# Designing a minibinder against a phage integrase domain

The target was a phage integrase N-terminal SAM-like domain-containing protein from Actinomycetes, possibly a single domain of it.

Target sequence: METILLAPSASLPVEDRLHLAIAAYLARYKDLSRKHAATDLRAFVSWCQERGLQPLQAQRPHIELYVRWMQEQARYKPSTVSRRLSVVIGFFRTCVIDGVLEHSPADYVRRPHVPPESPTLA

Starting binder, 72 residues: MKKKFESEKDILAFLSELYENGYGPEYDKLIARLVREAPQEAIDRLIERGKGYFDPLEYEDFLKALEEARKQ

Structure prediction before any mutation:
């Protein structure tokens, strides 16, 4: 019998809860898009782990620091910063929808401006 | 003589490396090396295959990075 169905994710070790939450988010994507979303989410997870922060315990200031780190330390282009922030926002919203978290720490994070790349001279 | 970019696998591997480096300084170094060392045929294949690989705004950044690197 499926004993894992008797316990919600809260009874799992922290790493297993995170991996399950990541897998649930990535299930919305397939093929190349899934590979890209996984890469983008891994960048956030690695940033957290290098700082001793558990990703599922991140708070809004941590997510704002991640955005600033991408801009100032990693020096990613604005389009990449915006996309990787969007993946983090989507991940935490999925966590709320799935009952992993009660509130998203990414709510109210200000999105950086992304200049248009193509000229619209007319 | 290096046999870089002979196969589709090599093309996709390079595109994957660019994506992973997040369009930051290591990305710019990869682009500069590409422009300096790769035959134009390989660059043309990367341009063609990059269109379906990157998001549209990041594909435009890729093309711009190539153009800027050629000026140097």
């Amino acid at each position: 019998m499926e004993t894992i169905l008797l316990a919600p994710s809260a009874s799992l070790p922290v790493e297993d809860r995170l991996h399950l939450a990541i897998a649930a988010y990535l299930a919305r994507y397939k093929d190349l898009s899934r590979k890209h979303a996984a890469t983008d989410l891994r960048a956030f997870v690695s940033w957290c782990q290098e700082r001793g922060l558990q990703p599922l315990q991140a708070q809004r200031p941590h997510i704002e620091l991640y955005v600033r780190w991408m801009q100032e330390q990693a020096r990613y282009k604005p389009s990449t910063v915006s996309r990787r922030l969007s993946v983090v926002i989507g991940f935490f919203r999925t966590c709320v929808i799935d009952g992993v978290l009660e509130h998203s720490p990414a709510d109210y994070v200000r999105r950086p401006h992304v200049p248009p790349e193509s000229p619209t001279l007319a | 003589m290096k046999k870089k970019f002979e196969s589709e696998k090599d093309i996709l591997a390079f595109l994957s490396e660019l994506y992973e480096n997040g369009y930051g300084p290591e990305y710019d170094k990869l682009i500069a090396r590409l422009v300096r060392e790769a035959p134009q045929e390989a660059i043309d294949r990367l341009i063609e295959r990059g269109k379906g690989y990157f998001d549209p705004l990041e594909y435009e950044d890729f093309l711009k990075a190539l153009e800027e690197a050629r000026k140097q």

The site was rich in basic residues. Target helices supplied L32, K35, H36, T39, D40, S79, T80, R83 and R84, while loops supplied R75 to K77 and the C-terminal stretch, E117 to A122. All structures and binding outcomes here came from computation, and none was measured.

## Round 1

The first mutation was E to H at position 60, in binder helix 4, where the glutamate had no lasting contact with the target. It left the design a weaker predicted binder. The variant could not be placed reliably on the target, a loss the contacts did not explain.

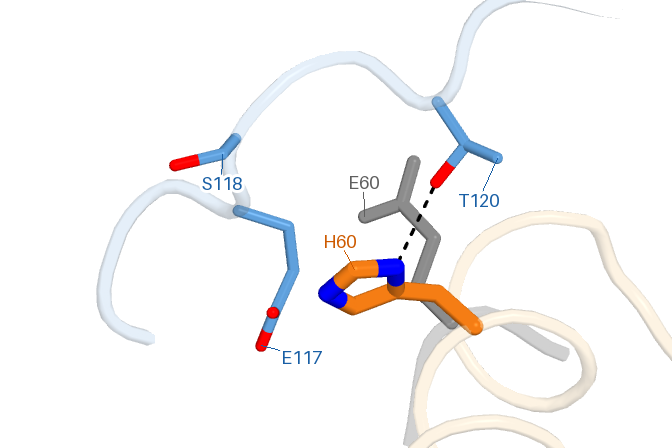
E to H at position 60, with the old side chain gray, the new one orange, and target E117, S118 and T120 blue. Dashes in these pictures mark polar contacts in a single prediction; the text goes by what most predictions agree on, which may be fewer bonds.

## Round 2

Binder Y53, in helix 3, rested against target L32 and H36. Upon mutation of Y to N at position 53, the complex was predicted to form far less readily. No dependable binding mode emerged. The small, polar asparagine probably could not cover the surface that the ring had covered.

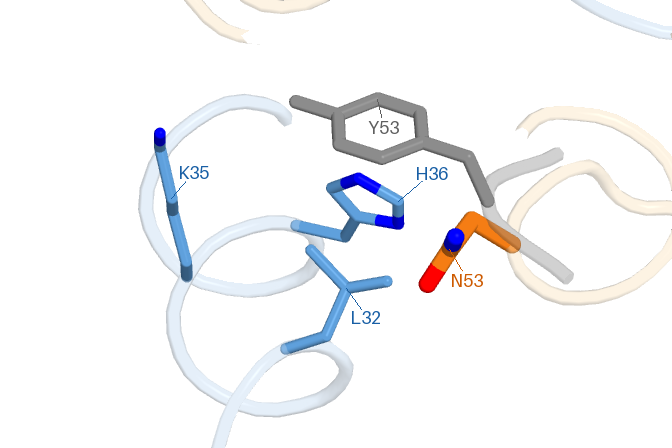
Y to N at position 53, overlaid on the earlier pose, with target L32, K35 and H36.

## Round 3

This round combined D to N at position 28 with E to Q at position 60. Binder D28, in helix 2, grazed target K77, while E60 had no regular partner. The predicted effect on affinity was detrimental, and the binder's placement became uncertain. Losing negative charge near a basic site may have mattered, but neither mutation could be blamed alone.

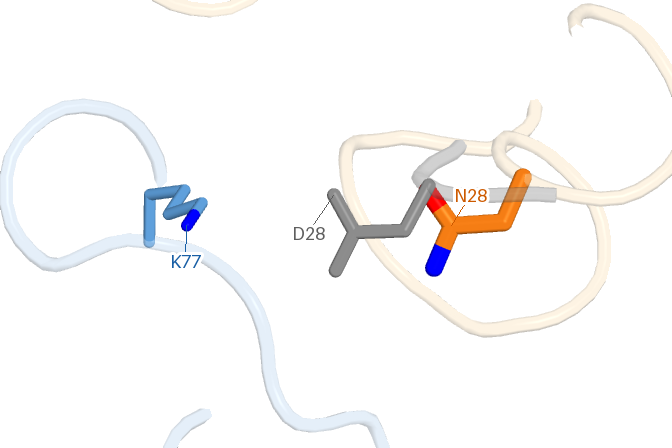
D to N at position 28, with target K77.

## Round 4

S to D at position 16 came together with D to P at position 55. Binder S16, in helix 1, had hydrogen-bonded to target K35, and the loop residue D55 had formed a salt bridge with target R83. Predicted engagement with the target intensified, and this variant became the running best.

D16 now made a salt bridge with target K35, while P55 only brushed target H36. Binder E20 and G22 gained backbone hydrogen bonds to target R84 and T80, respectively, although T80 lost its packing with binder Y23 and its hydrogen bond with binder E58. The new charge pair plausibly helped, as might a stiffer loop, but their effects were not separated.

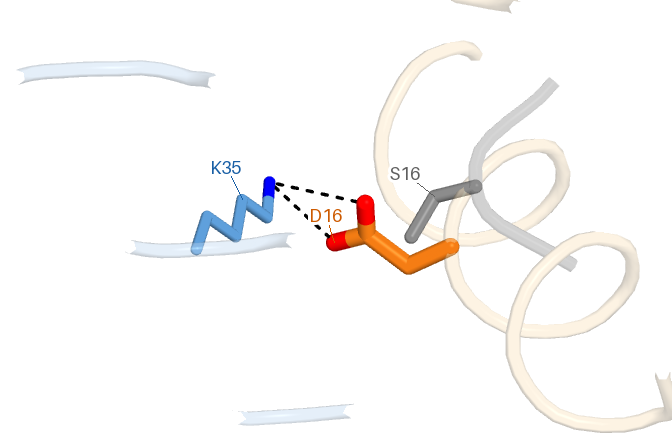
S to D at position 16, with target K35.

## Round 5

Binder D61, in helix 4, lay against target K77. After mutation of D to K at position 61, predicted affinity stood far below that of the running best. No convincing complex was found, possibly because the two lysines repelled each other.

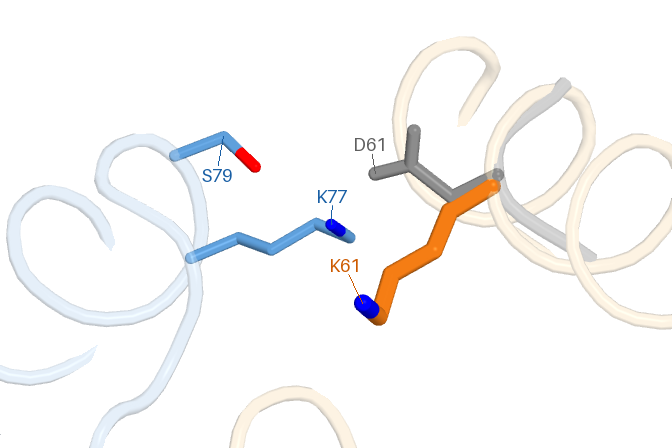
D to K at position 61, overlaid on the earlier pose, with target K77 and S79.

## Round 6

Next came P to E at position 25, in helix 2, where the proline sat against target R75. The binder's modelled hold became looser. E25 only skimmed target A74 and R75 and formed no salt bridge, suggesting that the compact ring was worth more here than a complementary charge.

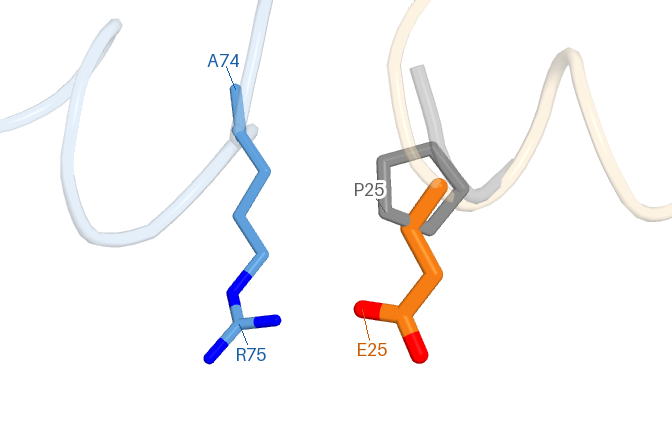
P to E at position 25, with target A74 and R75.

## Round 7

Mutating D to E at position 16 lengthened the side chain that paired with target K35. This left the design a much weaker predicted binder, with no settled position on the target. Because the charge was unchanged, the aspartate's shorter reach or geometry probably mattered.

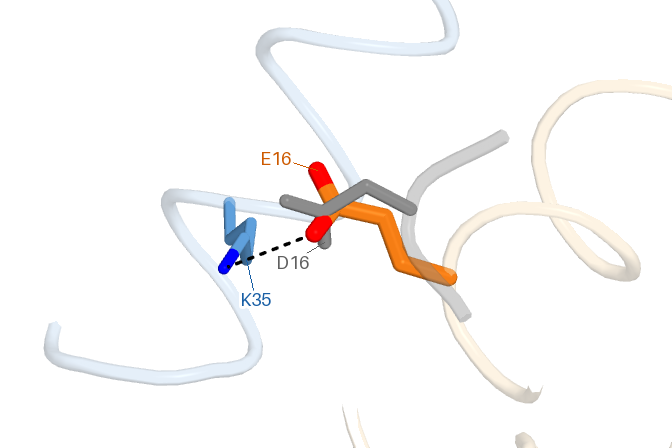
D to E at position 16, with target K35.

## Round 8

The binder's loop residue Y23 leaned on target K77. Upon mutation of Y to L at position 23, the complex was predicted to form more readily, and the leucine was carried forward.

L23 kept that packing, made a backbone-to-backbone hydrogen bond with K77, and took over from binder G22 in making a backbone hydrogen bond to target T80. Binder E58 regained its bond to T80, while binder D61 stopped packing against K77. A smaller hydrophobic side chain may have let the loop settle more favorably.

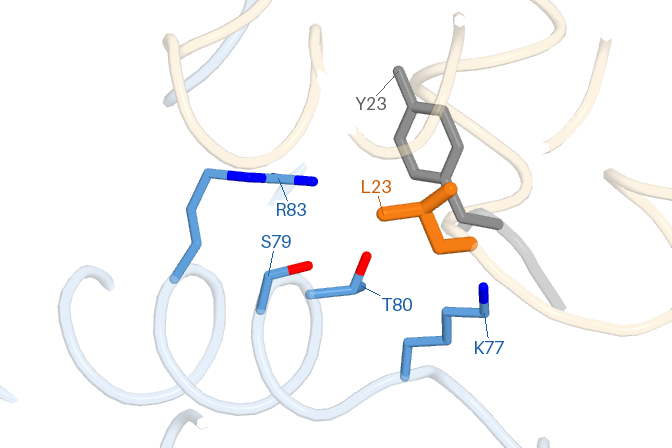
Y to L at position 23, with target K77, S79, T80 and R83.

## Round 9

E to S at position 20 was paired with L to F at position 23. Binder E20, in helix 1, had touched target T39 and made a backbone hydrogen bond to target R84, while L23 had engaged target K77 and T80. The computed effect on affinity was unfavorable.

S20 kept the R84 bond but lost T39, and F23 kept K77 but lost T80. Binder D61 returned to K77, and binder E58 lost its T80 bond and its packing against target R83. This round alone could not apportion the cost.

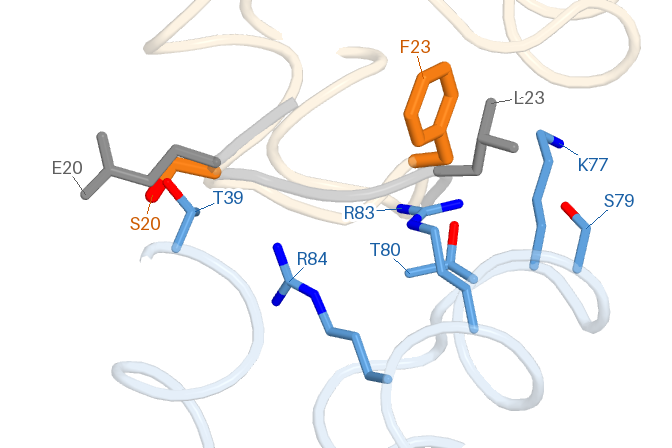
E to S at position 20 and L to F at position 23, with target T39, K77, T80 and R84 among the residues drawn.

## Round 10

I to F at position 31 altered a helix 2 residue with no persistent target contact. Predicted engagement faded sharply. F31 found no steady partner either, so the contacts offered no explanation, although the larger ring may have disturbed the binder's own packing.

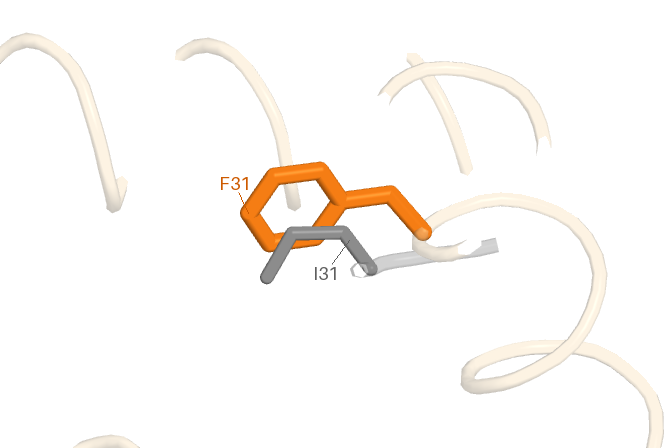
I to F at position 31, with no target residue near enough to draw.

## Round 11

L to F at position 23 was now tried alone, again replacing the leucine that engaged target K77 and T80. Predicted affinity stood below that of the running best. As in round 9, K77 contacts survived, the T80 bond disappeared, and binder E58 and D61 shifted their contacts in the same way. The phenylalanine therefore sufficed for those changes, perhaps because its bulk displaced the loop.

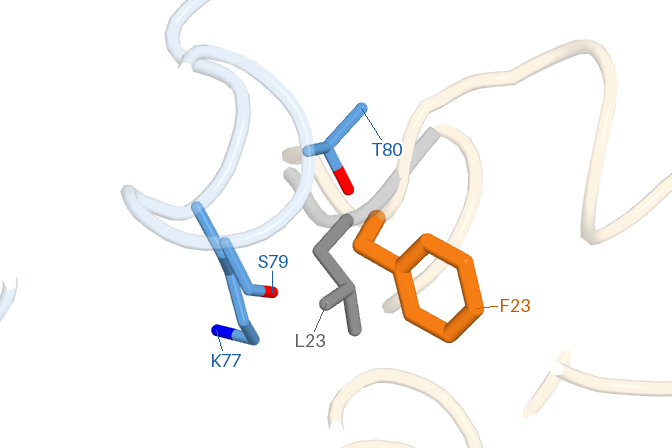
L to F at position 23, with target K77, S79 and T80.

## Round 12

The mutation was Y to R at position 19, in helix 1. The tyrosine had nestled among target H36, T39, D40 and R83, with hydrogen bonds to D40 and R83 and a backbone hydrogen bond to target R84. The modelled hold became far looser, and no reliable arrangement remained. Arginine probably could not reproduce the ring's fit, and it brought positive charge toward the target's arginines.

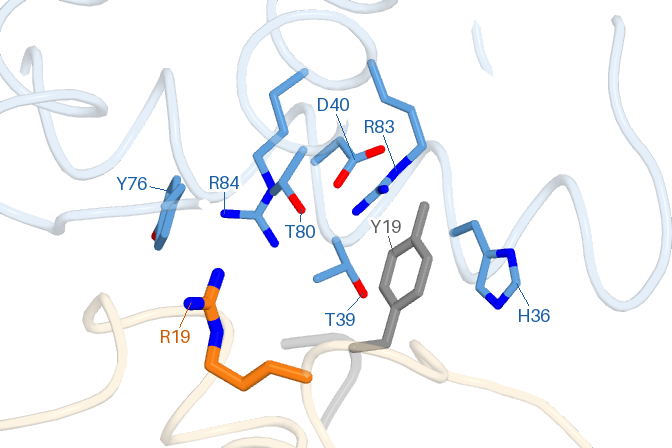
Y to R at position 19, with target H36, T39, D40, R83 and R84 among the residues drawn.

## Round 13

In the running best, binder D61 hydrogen-bonded to target S79 and S118. Mutating D to H at position 61 left the design a stronger predicted binder, and the histidine was kept.

H61 exchanged those bonds for packing against target K77, while binder E58 lost its bond to target T80 and its packing against target R83. A ring lying along the lysine's hydrocarbon chain may have outweighed these losses.

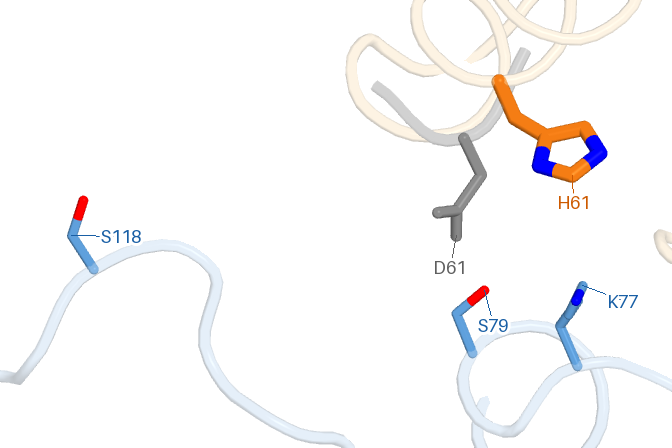
D to H at position 61, with target K77, S79 and S118.

## Round 14

L to Y at position 23 restored the starting residue where leucine contacted target K77 and T80. Upon this reversal, the complex was predicted to form far less readily, and its geometry became uncertain. Aromatic bulk again seemed unsuitable. Tyrosine had been tolerated alongside binder D61, so it may have competed with binder H61 for room around K77.

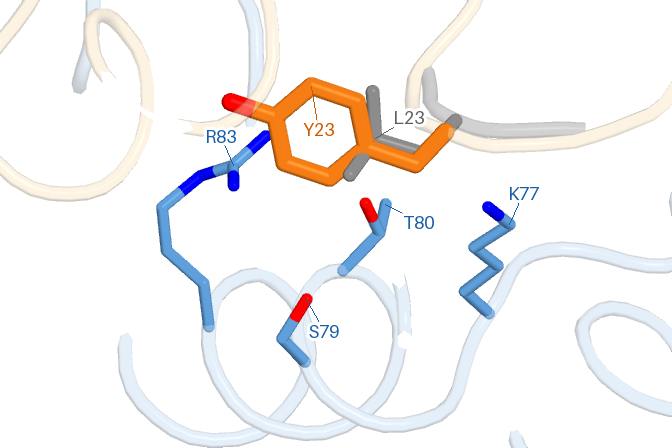
L to Y at position 23, with target K77, S79, T80 and R83.

## Round 15

L to G at position 23 removed the side chain lying against target K77. The expected effect on affinity was detrimental. G23 made only glancing contact with target R75 and K77, and the backbone bonds to target K77 and T80 passed to binder G22. Backbone bonding apparently could not make up for the leucine's packing.

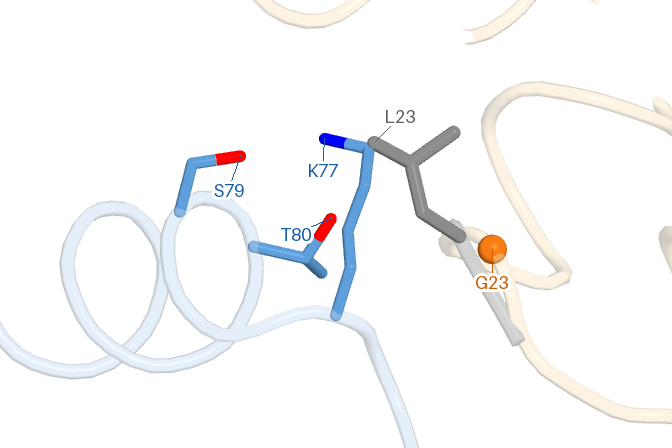
L to G at position 23, with target K77, S79 and T80.

## Round 16

H to Y at position 61 enlarged the ring resting on target K77. Predicted engagement intensified, making this variant the running best.

Y61 retained K77 and also reached target E117, S118 and P119. Binder D28 gained packing against P119 and a hydrogen bond to the backbone of target T120, while binder K64 bonded to the backbone of E117. The larger ring probably helped draw the target's C-terminal stretch into the interface.

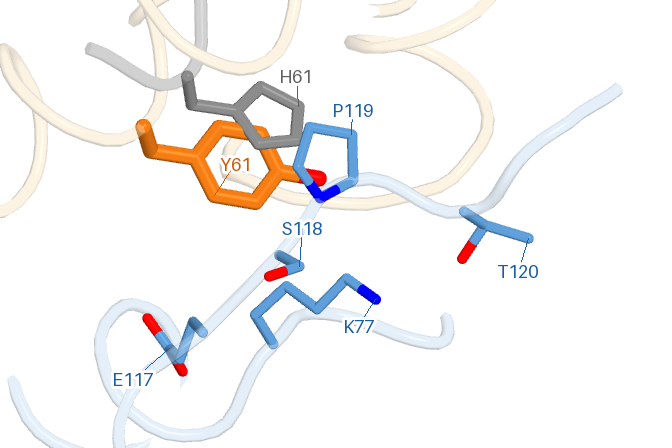
H to Y at position 61, with target K77 and E117 to T120.

## Round 17

D to N at position 28 was combined with K to I at position 64, in helix 4. Both old residues touched target P119, with D28 bonding to the backbone of target T120 and K64 to that of target E117. Predicted affinity stood far below that of the running best, and no trustworthy placement was found. Isoleucine lacked lysine's hydrogen-bonding group and asparagine removed a negative charge, so either could have contributed.

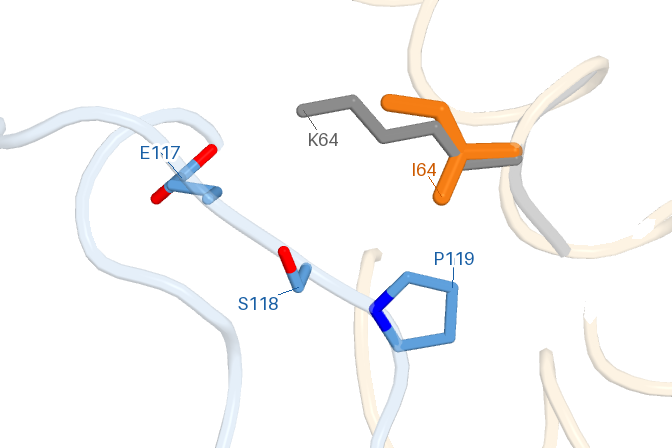
K to I at position 64, overlaid on the earlier pose, with target E117, S118 and P119.

## What the target wanted from a binder

The overall best design came from round 16 and was predicted to bind far better than the start, with a confidently modelled interface. It carried S to D at position 16, Y to L at position 23, D to P at position 55 and D to Y at position 61.

Final binder: MKKKFESEKDILAFLDELYENGLGPEYDKLIARLVREAPQEAIDRLIERGKGYFPPLEYEYFLKALEEARKQ

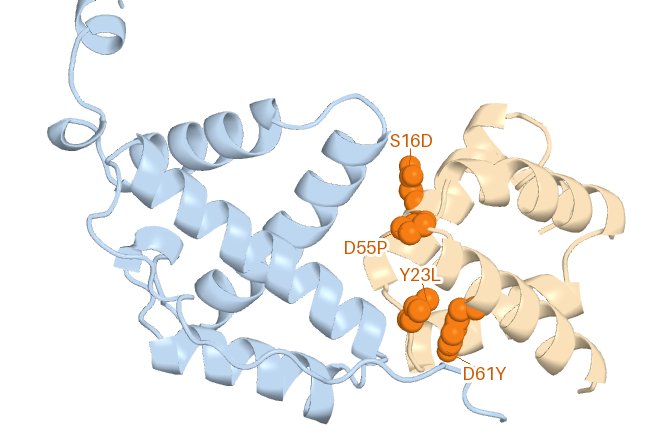
The final complex, with the target pale blue, the binder pale orange, and side chains that differ from the start as orange spheres.

The predictions favored tyrosines at binder position 19, among target H36, T39, D40 and R83, and at position 53, against target L32 and H36. Another at position 61 linked target K77 to the C-terminal stretch, which binder D28, K64, A65 and E68 also contacted. They preferred a short acid at position 16 for target K35, leucine at position 23 for target K77 and T80, and proline at position 25 for target R75. Binder E20 lay against target T39, and binder E58 kept a salt bridge with target R83.

The predictions disfavored basic side chains at positions 19 and 61, aromatics or glycine at 23, asparagine at 53, and the tested replacements of binder I31 and E60, even though those two residues lacked steady target contacts. Glutamate fared worse at both 16 and 25, suggesting that this basic site rewarded negative charge only where the side chain also fitted.